# Mutating a minibinder against a Rap1a domain protein

The target was a Rap1a immunity protein domain-containing protein from an Acetobacteraceae bacterium.

Target sequence: MQLFRLTLAAVLMADLAFPAPARAQVSREGREFVIEVRNAGELAALCAAKPSDLHYAAKENFCHGFAQGVVSAELERVRAAGAGATRAFCITGDPTRRTTLTEFVRWTDARPGEKNGAPFATLMKFLTQRFPCSTTPRPAVGAPATPAPAR

Starting binder, 93 residues: NDDDAALRLALIAYLEDMNKKISKKEPEFSKASKKFKSAFDNGDDDKLEDALDDLVDSAAKIKNKEYRISVLSFILNSFSDYFDDDDWDLIYQ

The two are predicted to dock like this:
Amino acid sequence: MQLFRLTLAAVLMADLAFPAPARAQVSREGREFVIEVRNAGELAALCAAKPSDLHYAAKENFCHGFAQGVVSAELERVRAAGAGATRAFCITGDPTRRTTLTEFVRWTDARPGEKNGAPFATLMKFLTQRFPCSTTPRPAVGAPATPAPAR
Amino acid sequence: NDDDAALRLALIAYLEDMNKKISKKEPEFSKASKKFKSAFDNGDDDKLEDALDDLVDSAAKIKNKEYRISVLSFILNSFSDYFDDDDWDLIYQ
Repeated sequence: MQLFRLTLAAVLMADLAFPAPARAQVSREGREFVIEVRNAGELAALCAAKPSDLHYAAKENFCHGFAQGVVSAELERVRAAGAGATRAFCITGDPTRRTTLTEFVRWTDARPGEKNGAPFATLMKFLTQRFPCSTTPRPAVGAPATPAPAR
Repeated sequence: NDDDAALRLALIAYLEDMNKKISKKEPEFSKASKKFKSAFDNGDDDKLEDALDDLVDSAAKIKNKEYRISVLSFILNSFSDYFDDDDWDLIYQ
């Protein structure tokens, strides 16, 4: 077991400094597959995986789990912040996770500049643009709250 | 940093979702996930590091290779500052 390495502050002397690029490549020699998500473009590529792709189940599970985690983390942030917290997005229309992630892939493909962004922050940005919060709360209105921004 | 904190909250929800799929077949992973969530919620950094090690060890034992790759990758990406190249090698087991 590598307990000694998991206490980074206590184990710095046990591990040599990280000459990151070359050492990472060498330690991965002979491996089948590694999921690394350093930016939103890499996340979107995982979410765009097709059933015919090698390691499709791993890519799909990572993508869907990441997206579920992002939504849950935002809901927890809002809950913990209490009264007056502003939601980053307001999901309406009962979308599926798969449909939403298909839209995320297309949104990212249309915006190459977003691909270098942080995965969490960029997915949040997409959700904010895709599911904007309406400015007019109308709890007594019988019509759906989504079709037009209320004034 | 705020992105790291938010990503770690995402990991908590991810582990809950994964355990809905595999907890019956992977009881050690289920136990480690609960220990990790508890340490995380309490904000105890020393316990979190211990729980993270248990989480990685149990995740490395997940029988389904694709779920094992996915879970280990998510953990390592969420805590990249805590893991070295040997820890990344666990993905290939």

The site centred on a target helix running through Ala58, Asn61, Phe62, Gly65 and Phe66, flanked by a loop from Arg28 to Arg38 and a patch around Phe120. The binder faced it with helices 1, 4 and 5. All structures and binding effects were computed rather than measured, and may be mistaken.

## Trial 1: A10S, I69S, Y82V

Together these mutations were predicted to weaken binding greatly. No reliable bound arrangement emerged. In the starting binder, Ala10 on helix 1 had rested against target Gly69, Ile69 on helix 4 had met target Phe33, Ile35 and Ala58, and loop residue Tyr82 had only grazed target Arg5. Putting serines at two nonpolar contacts was a plausible cause, though no mutation was isolated.

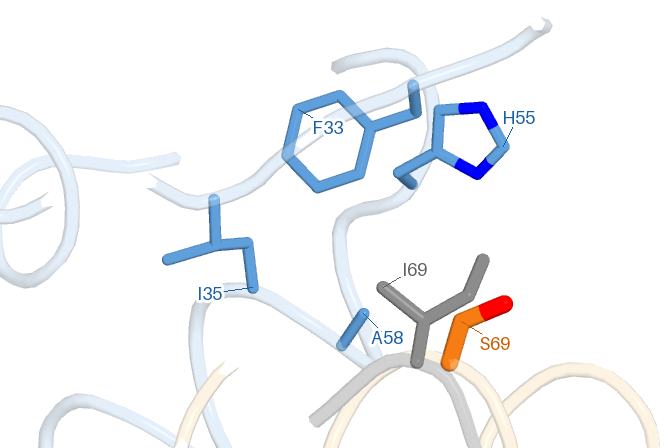
I69S laid onto the earlier pose near target Phe33, Ile35, His55 and Ala58, with the old side chain gray, the new one orange and target residues blue. Dashes in these pictures mark polar contacts in a single prediction; some don't hold up in repeat predictions, and the text doesn't count them.

## Trial 2: E66I, D81V

The modelled interface deteriorated sharply, again leaving the binder's placement uncertain. Binder Glu66, on helix 4, had hydrogen-bonded to target His55 and the Ala58 backbone while lying against Ala57. An isoleucine side chain cannot form hydrogen bonds, which made E66I the likelier cause, as the binder's loop residue Asp81 had no lasting target contact.

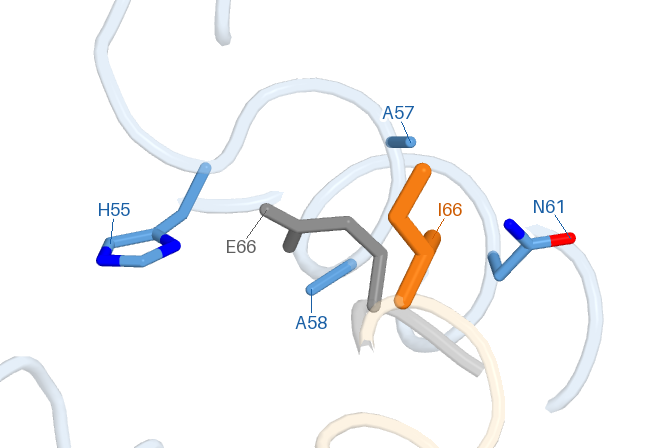
E66I laid onto the earlier pose beside target His55, Ala57, Ala58 and Asn61.

## Trial 3: D53W, E66Q, Y92R

This variant came out behind in the prediction. The binder shifted, and its Gln66 kept the contacts with target Ala57 and Ala58 but lost His55. On helix 5, binder Arg92 retained target Val34 and traded the tyrosine's contact with Arg31 for a salt bridge to Glu36. Position 53, on helix 3, stayed clear of the target. Both replacements of Glu66 suggested that its bond to target His55 mattered, but neither was tested alone.

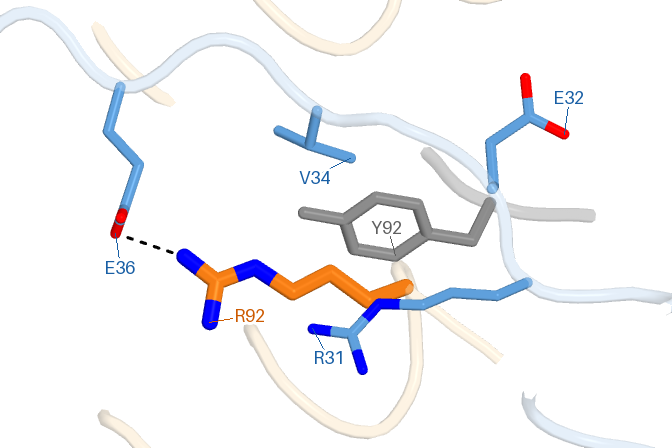
Y92R with the old binder laid onto the new pose, near target Arg31, Glu32, Val34 and Glu36.

## Trial 4: N77Q

Predicted affinity increased, and this variant replaced the starting design as the incumbent. On binder helix 4, Asn77 had hydrogen-bonded to the backbone of target Ile35 and Val37. Glutamine kept both bonds and also lay against Glu36 and Val37, while a shift in pose brought binder Ser70 against target Phe62. The extra methylene probably added contact surface while preserving an amide suited to exposed backbone.

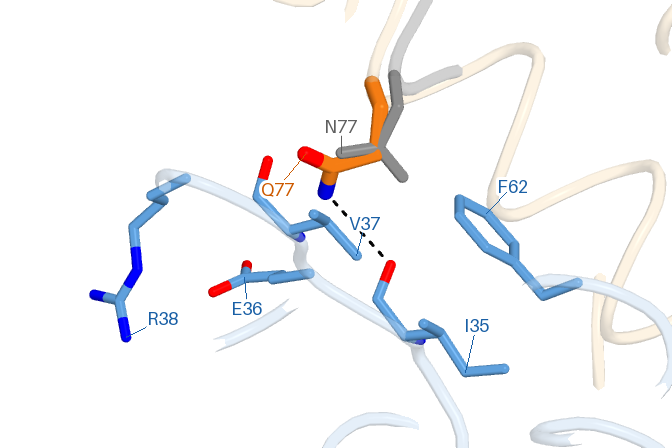
N77Q beside target Ile35, Glu36, Val37, Arg38 and Phe62.

## Trial 5: D85E

Predicted binding was essentially unchanged, so the incumbent stayed. The pose moved, but neither acid at this position on binder helix 5 held a steady contact with the target.

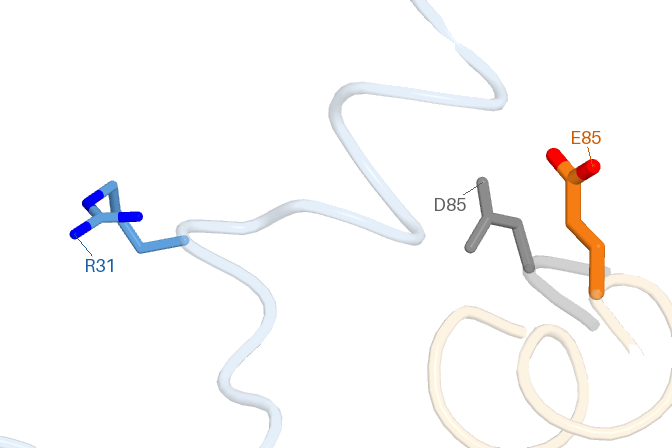
D85E shown with target Arg31.

## Trial 6: D17F, Q77R

The modelled interface improved, and both mutations were carried forward. On binder helix 1, Asp17 had touched only target Gln68, whereas Phe17 spread across His64, Gly65 and Gln68. Glycine leaves room on a helix surface, which a flat ring can cover. Binder Arg77 kept only the backbone bond to target Val37. As the pose adjusted, binder Asp3 reached target Ala118 and binder Ser70 bonded to the Phe62 backbone. The contacts pointed toward Phe17 as the benefit, without separating the two mutations.

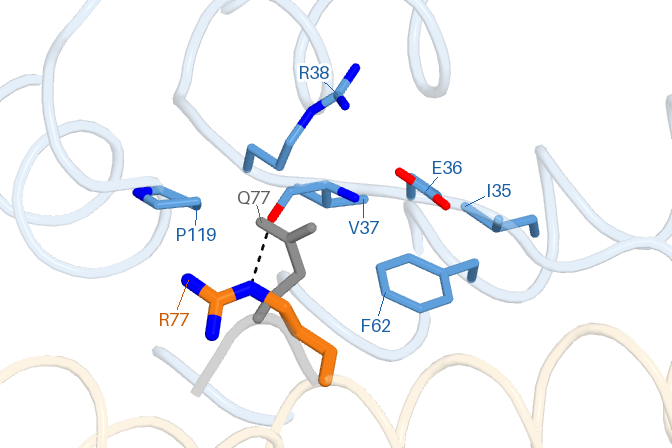
Q77R among target Ile35, Glu36, Val37, Arg38, Phe62 and Pro119.

## Trial 7: D53E, S70A

Predicted affinity fell steeply. Binder Ser70, on helix 4, had hydrogen-bonded to target Asn61 and the Phe62 backbone. Alanine still touched Ala58 and Asn61 but made neither bond. The binder shifted, gaining contact with target Ala73 but losing those from its Asp3 to Ala118, Ala10 to Phe120 and Arg68 to Glu32. Since binder position 53 remained off the interface, the missing hydroxyl was the more likely explanation.

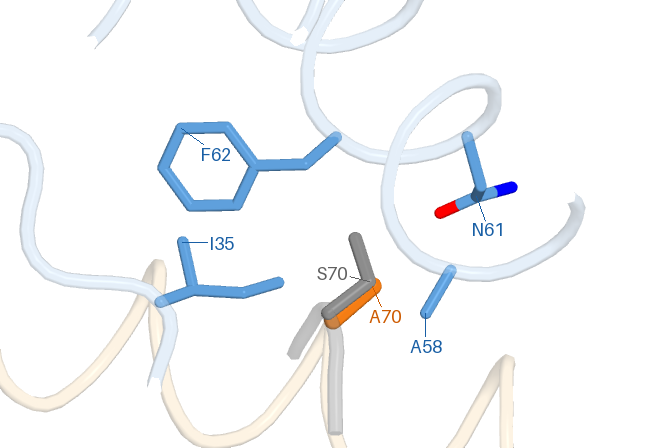
S70A near target Ile35, Ala58, Asn61 and Phe62.

## Trial 8: D3E

This mutation was predicted to strengthen binding greatly, and it joined the incumbent. Near the start of binder helix 1, Asp3 had touched only target Ala118. Glu3 lay along Ala118, Pro119 and Phe120 and hydrogen-bonded to the backbone of Phe120 and Ala121. The charge was the same, so reach probably explained the gain: one more methylene could bring the carboxylate to backbone NH groups at the start of a target helix, a favorable place for an acid.

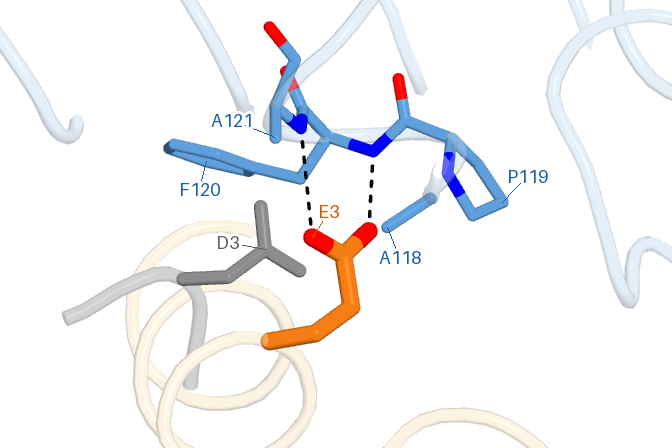
D3E beside target Ala118, Pro119, Phe120 and Ala121.

## Trial 9: R77Q, D84L, D86E

The combination came out far behind in the prediction. Binder Gln77 kept the backbone bond to target Val37 and also rested against that residue, and the shifted pose brought binder Leu9 to target Ala73. Binder positions 84, in a loop, and 86, on helix 5, had no stable target contact before or after. These contacts did not explain the loss.

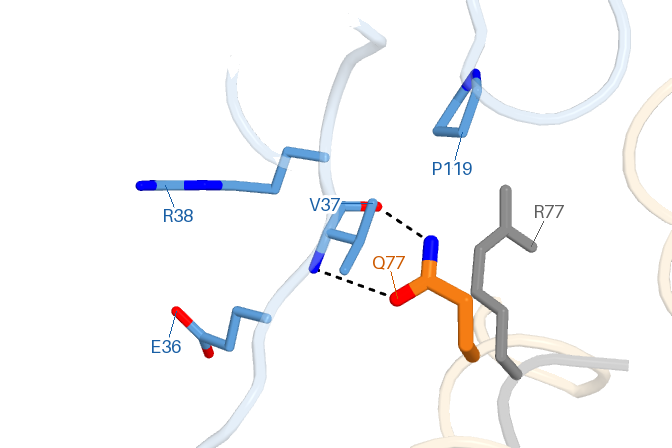
R77Q near target Glu36, Val37, Arg38 and Pro119.

## Trial 10: R77Q, D86E

This pair finished about level in the prediction and was not kept. Binder Gln77 bonded to the backbone of target Ile35 and Val37 and touched Glu36. With the pose shifted, binder Tyr92 left target Val34 for Glu32 and the Phe33 backbone, and binder Ile91 met Val34.

The only difference from trial 9 was the absence of D84L, which implicated that mutation in the earlier loss. Binder Asp84 may have supported the loop leading into helix 5, as aspartates often do.

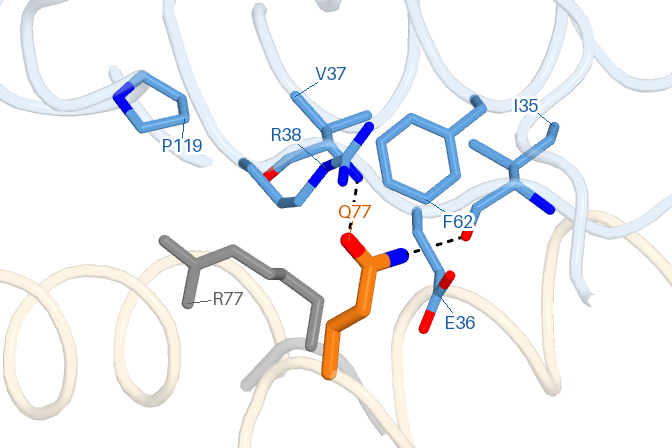
R77Q among target Ile35, Glu36, Val37, Arg38, Phe62 and Pro119.

## Trial 11: R68L

The modelled interface deteriorated severely. Binder Arg68, on helix 4, had formed a salt bridge with target Glu32. Leucine, shorter and uncharged, found no lasting partner, and the binder moved. The charge pair may have helped hold helix 4 against the target loop.

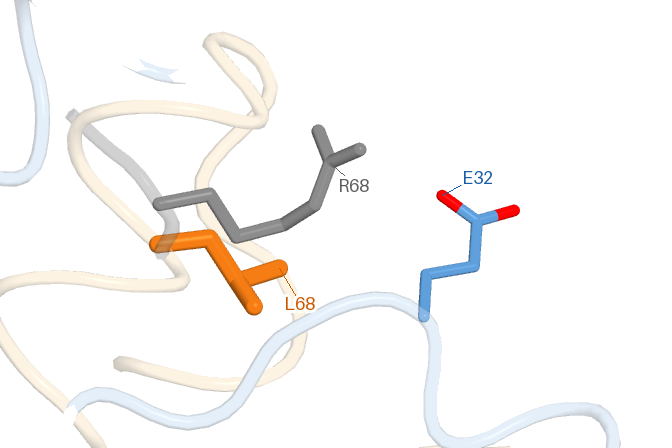
R68L shown with target Glu32.

## Trial 12: I69W

Tryptophan here was predicted to weaken binding substantially. Binder Ile69 had fitted among target Phe33, Ile35, His55 and Ala58, but Trp69 kept only Phe33 and His55. The pose shifted, and binder Ser73 lost its bond to the target Ile35 backbone. New contacts with target Ala73 and the Ala57 backbone did not compensate. The indole was probably too bulky, so this pocket seemed to need the right shape as well as hydrophobicity.

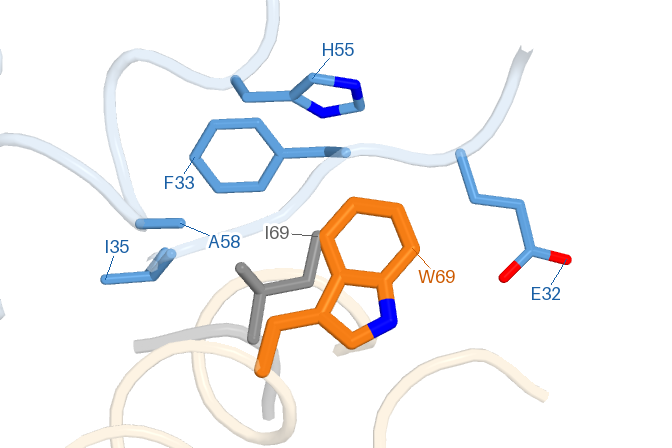
I69W among target Glu32, Phe33, Ile35, His55 and Ala58.

## Trial 13: Y14F

Predicted affinity held roughly steady, and the incumbent remained. On binder helix 1, Tyr14 had covered target Gly65 and hydrogen-bonded to Asn61. Phenylalanine lost the bond but stayed over Gly65 as the pose shifted, suggesting that the hydroxyl contributed little overall.

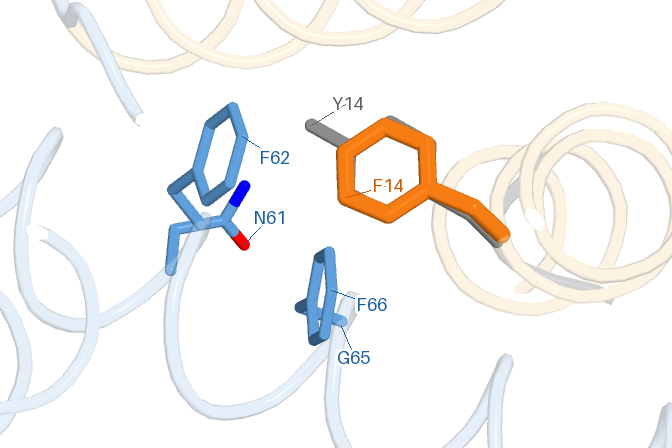
Y14F near target Asn61, Phe62, Gly65 and Phe66.

## Trial 14: F74L

Predicted affinity decreased markedly. On binder helix 4, Leu74 touched target Phe62 and Phe66 just as Phe74 had, and binder Tyr92 gained contact with target Arg31. The contact partners therefore did not explain the drop. Leucine may have filled the space less completely or lost favorable interactions between aromatic rings.

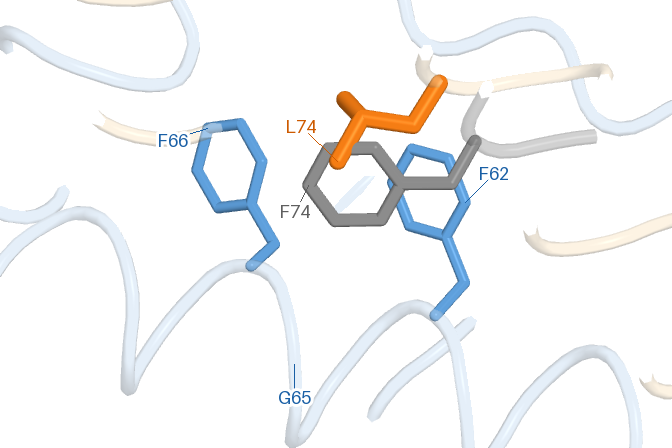
F74L beside target Phe62, Gly65 and Phe66.

## Trial 15: D2S, Y14F, W88Y

These mutations came out ahead in the prediction, and all were kept. On binder helix 5, Tyr88 touched target Val34 and Glu36, where tryptophan had met only Val34. Binder Phe14 again covered target Gly65 without the Asn61 bond, and position 2 on helix 1 made no steady contact.

In the shifted pose, binder Leu9 reached target Ala73, and binder Ser70 exchanged its contacts with target Asn61 and Ala58 for a bond to the Ala58 backbone. Binder Asp85 also approached the like-charged target Glu36. Because Y14F alone had been neutral, the gain probably involved W88Y, D2S or the combination.

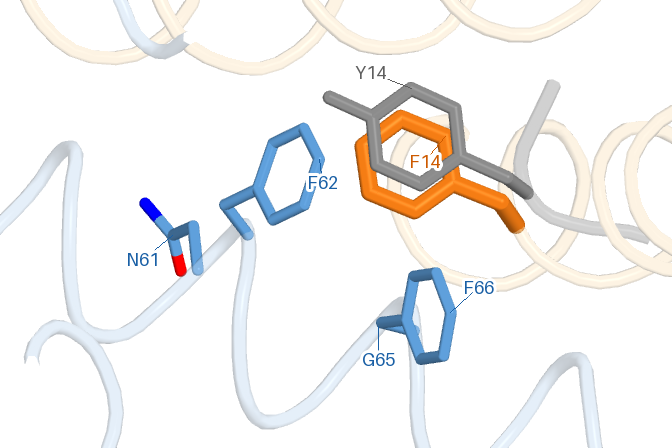
Y14F shown with target Asn61, Phe62, Gly65 and Phe66.

## The final design and what the predictions favor

The trial 15 variant was the best overall, with a confidently modelled interface and predicted binding far stronger than at the start. It carried D2S, D3E, Y14F, D17F, N77R and W88Y.

Final binder: NSEDAALRLALIAFLEFMNKKISKKEPEFSKASKKFKSAFDNGDDDKLEDALDDLVDSAAKIKNKEYRISVLSFILRSFSDYFDDDDYDLIYQ

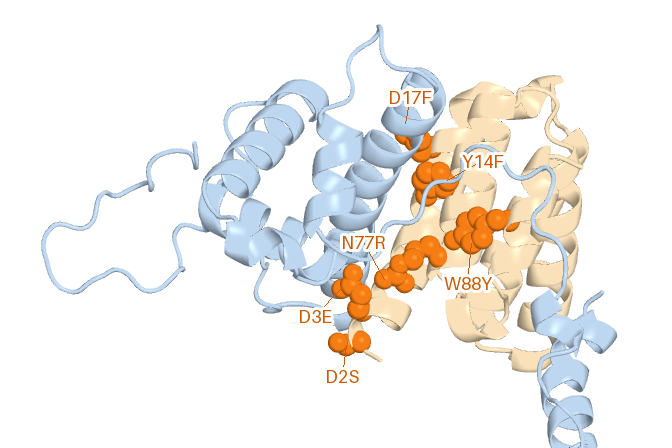
The whole final complex, target pale blue and binder pale orange, with side chains that differ from the start as orange spheres.

On binder helix 1, the predictions favored a glutamate at position 3, long enough to reach the backbone of target Phe120 and Ala121. They also favored aromatic rings at positions 14 and 17 over target Gly65, although Phe17 was never tested alone.

On helix 4, they favored a compact hydrophobic Ile69 against target Phe33, Ile35 and Ala58, an aromatic Phe74 against target Phe62 and Phe66, and a positive Arg68 near target Glu32. Position 77 suited a long hydrogen-bond donor, glutamine or arginine, facing the target Val37 backbone. Combined mutations gave more tentative support to Glu66 at target His55, a small hydroxyl at position 70, and tyrosines at 88 and 92 along the target loop.

The changes to avoid, by these predictions, were extra bulk at binder position 69, leucine at 68, 74 or 84, and probably polar replacements at nonpolar contacts or the loss of hydrogen bonding at 66 and 70.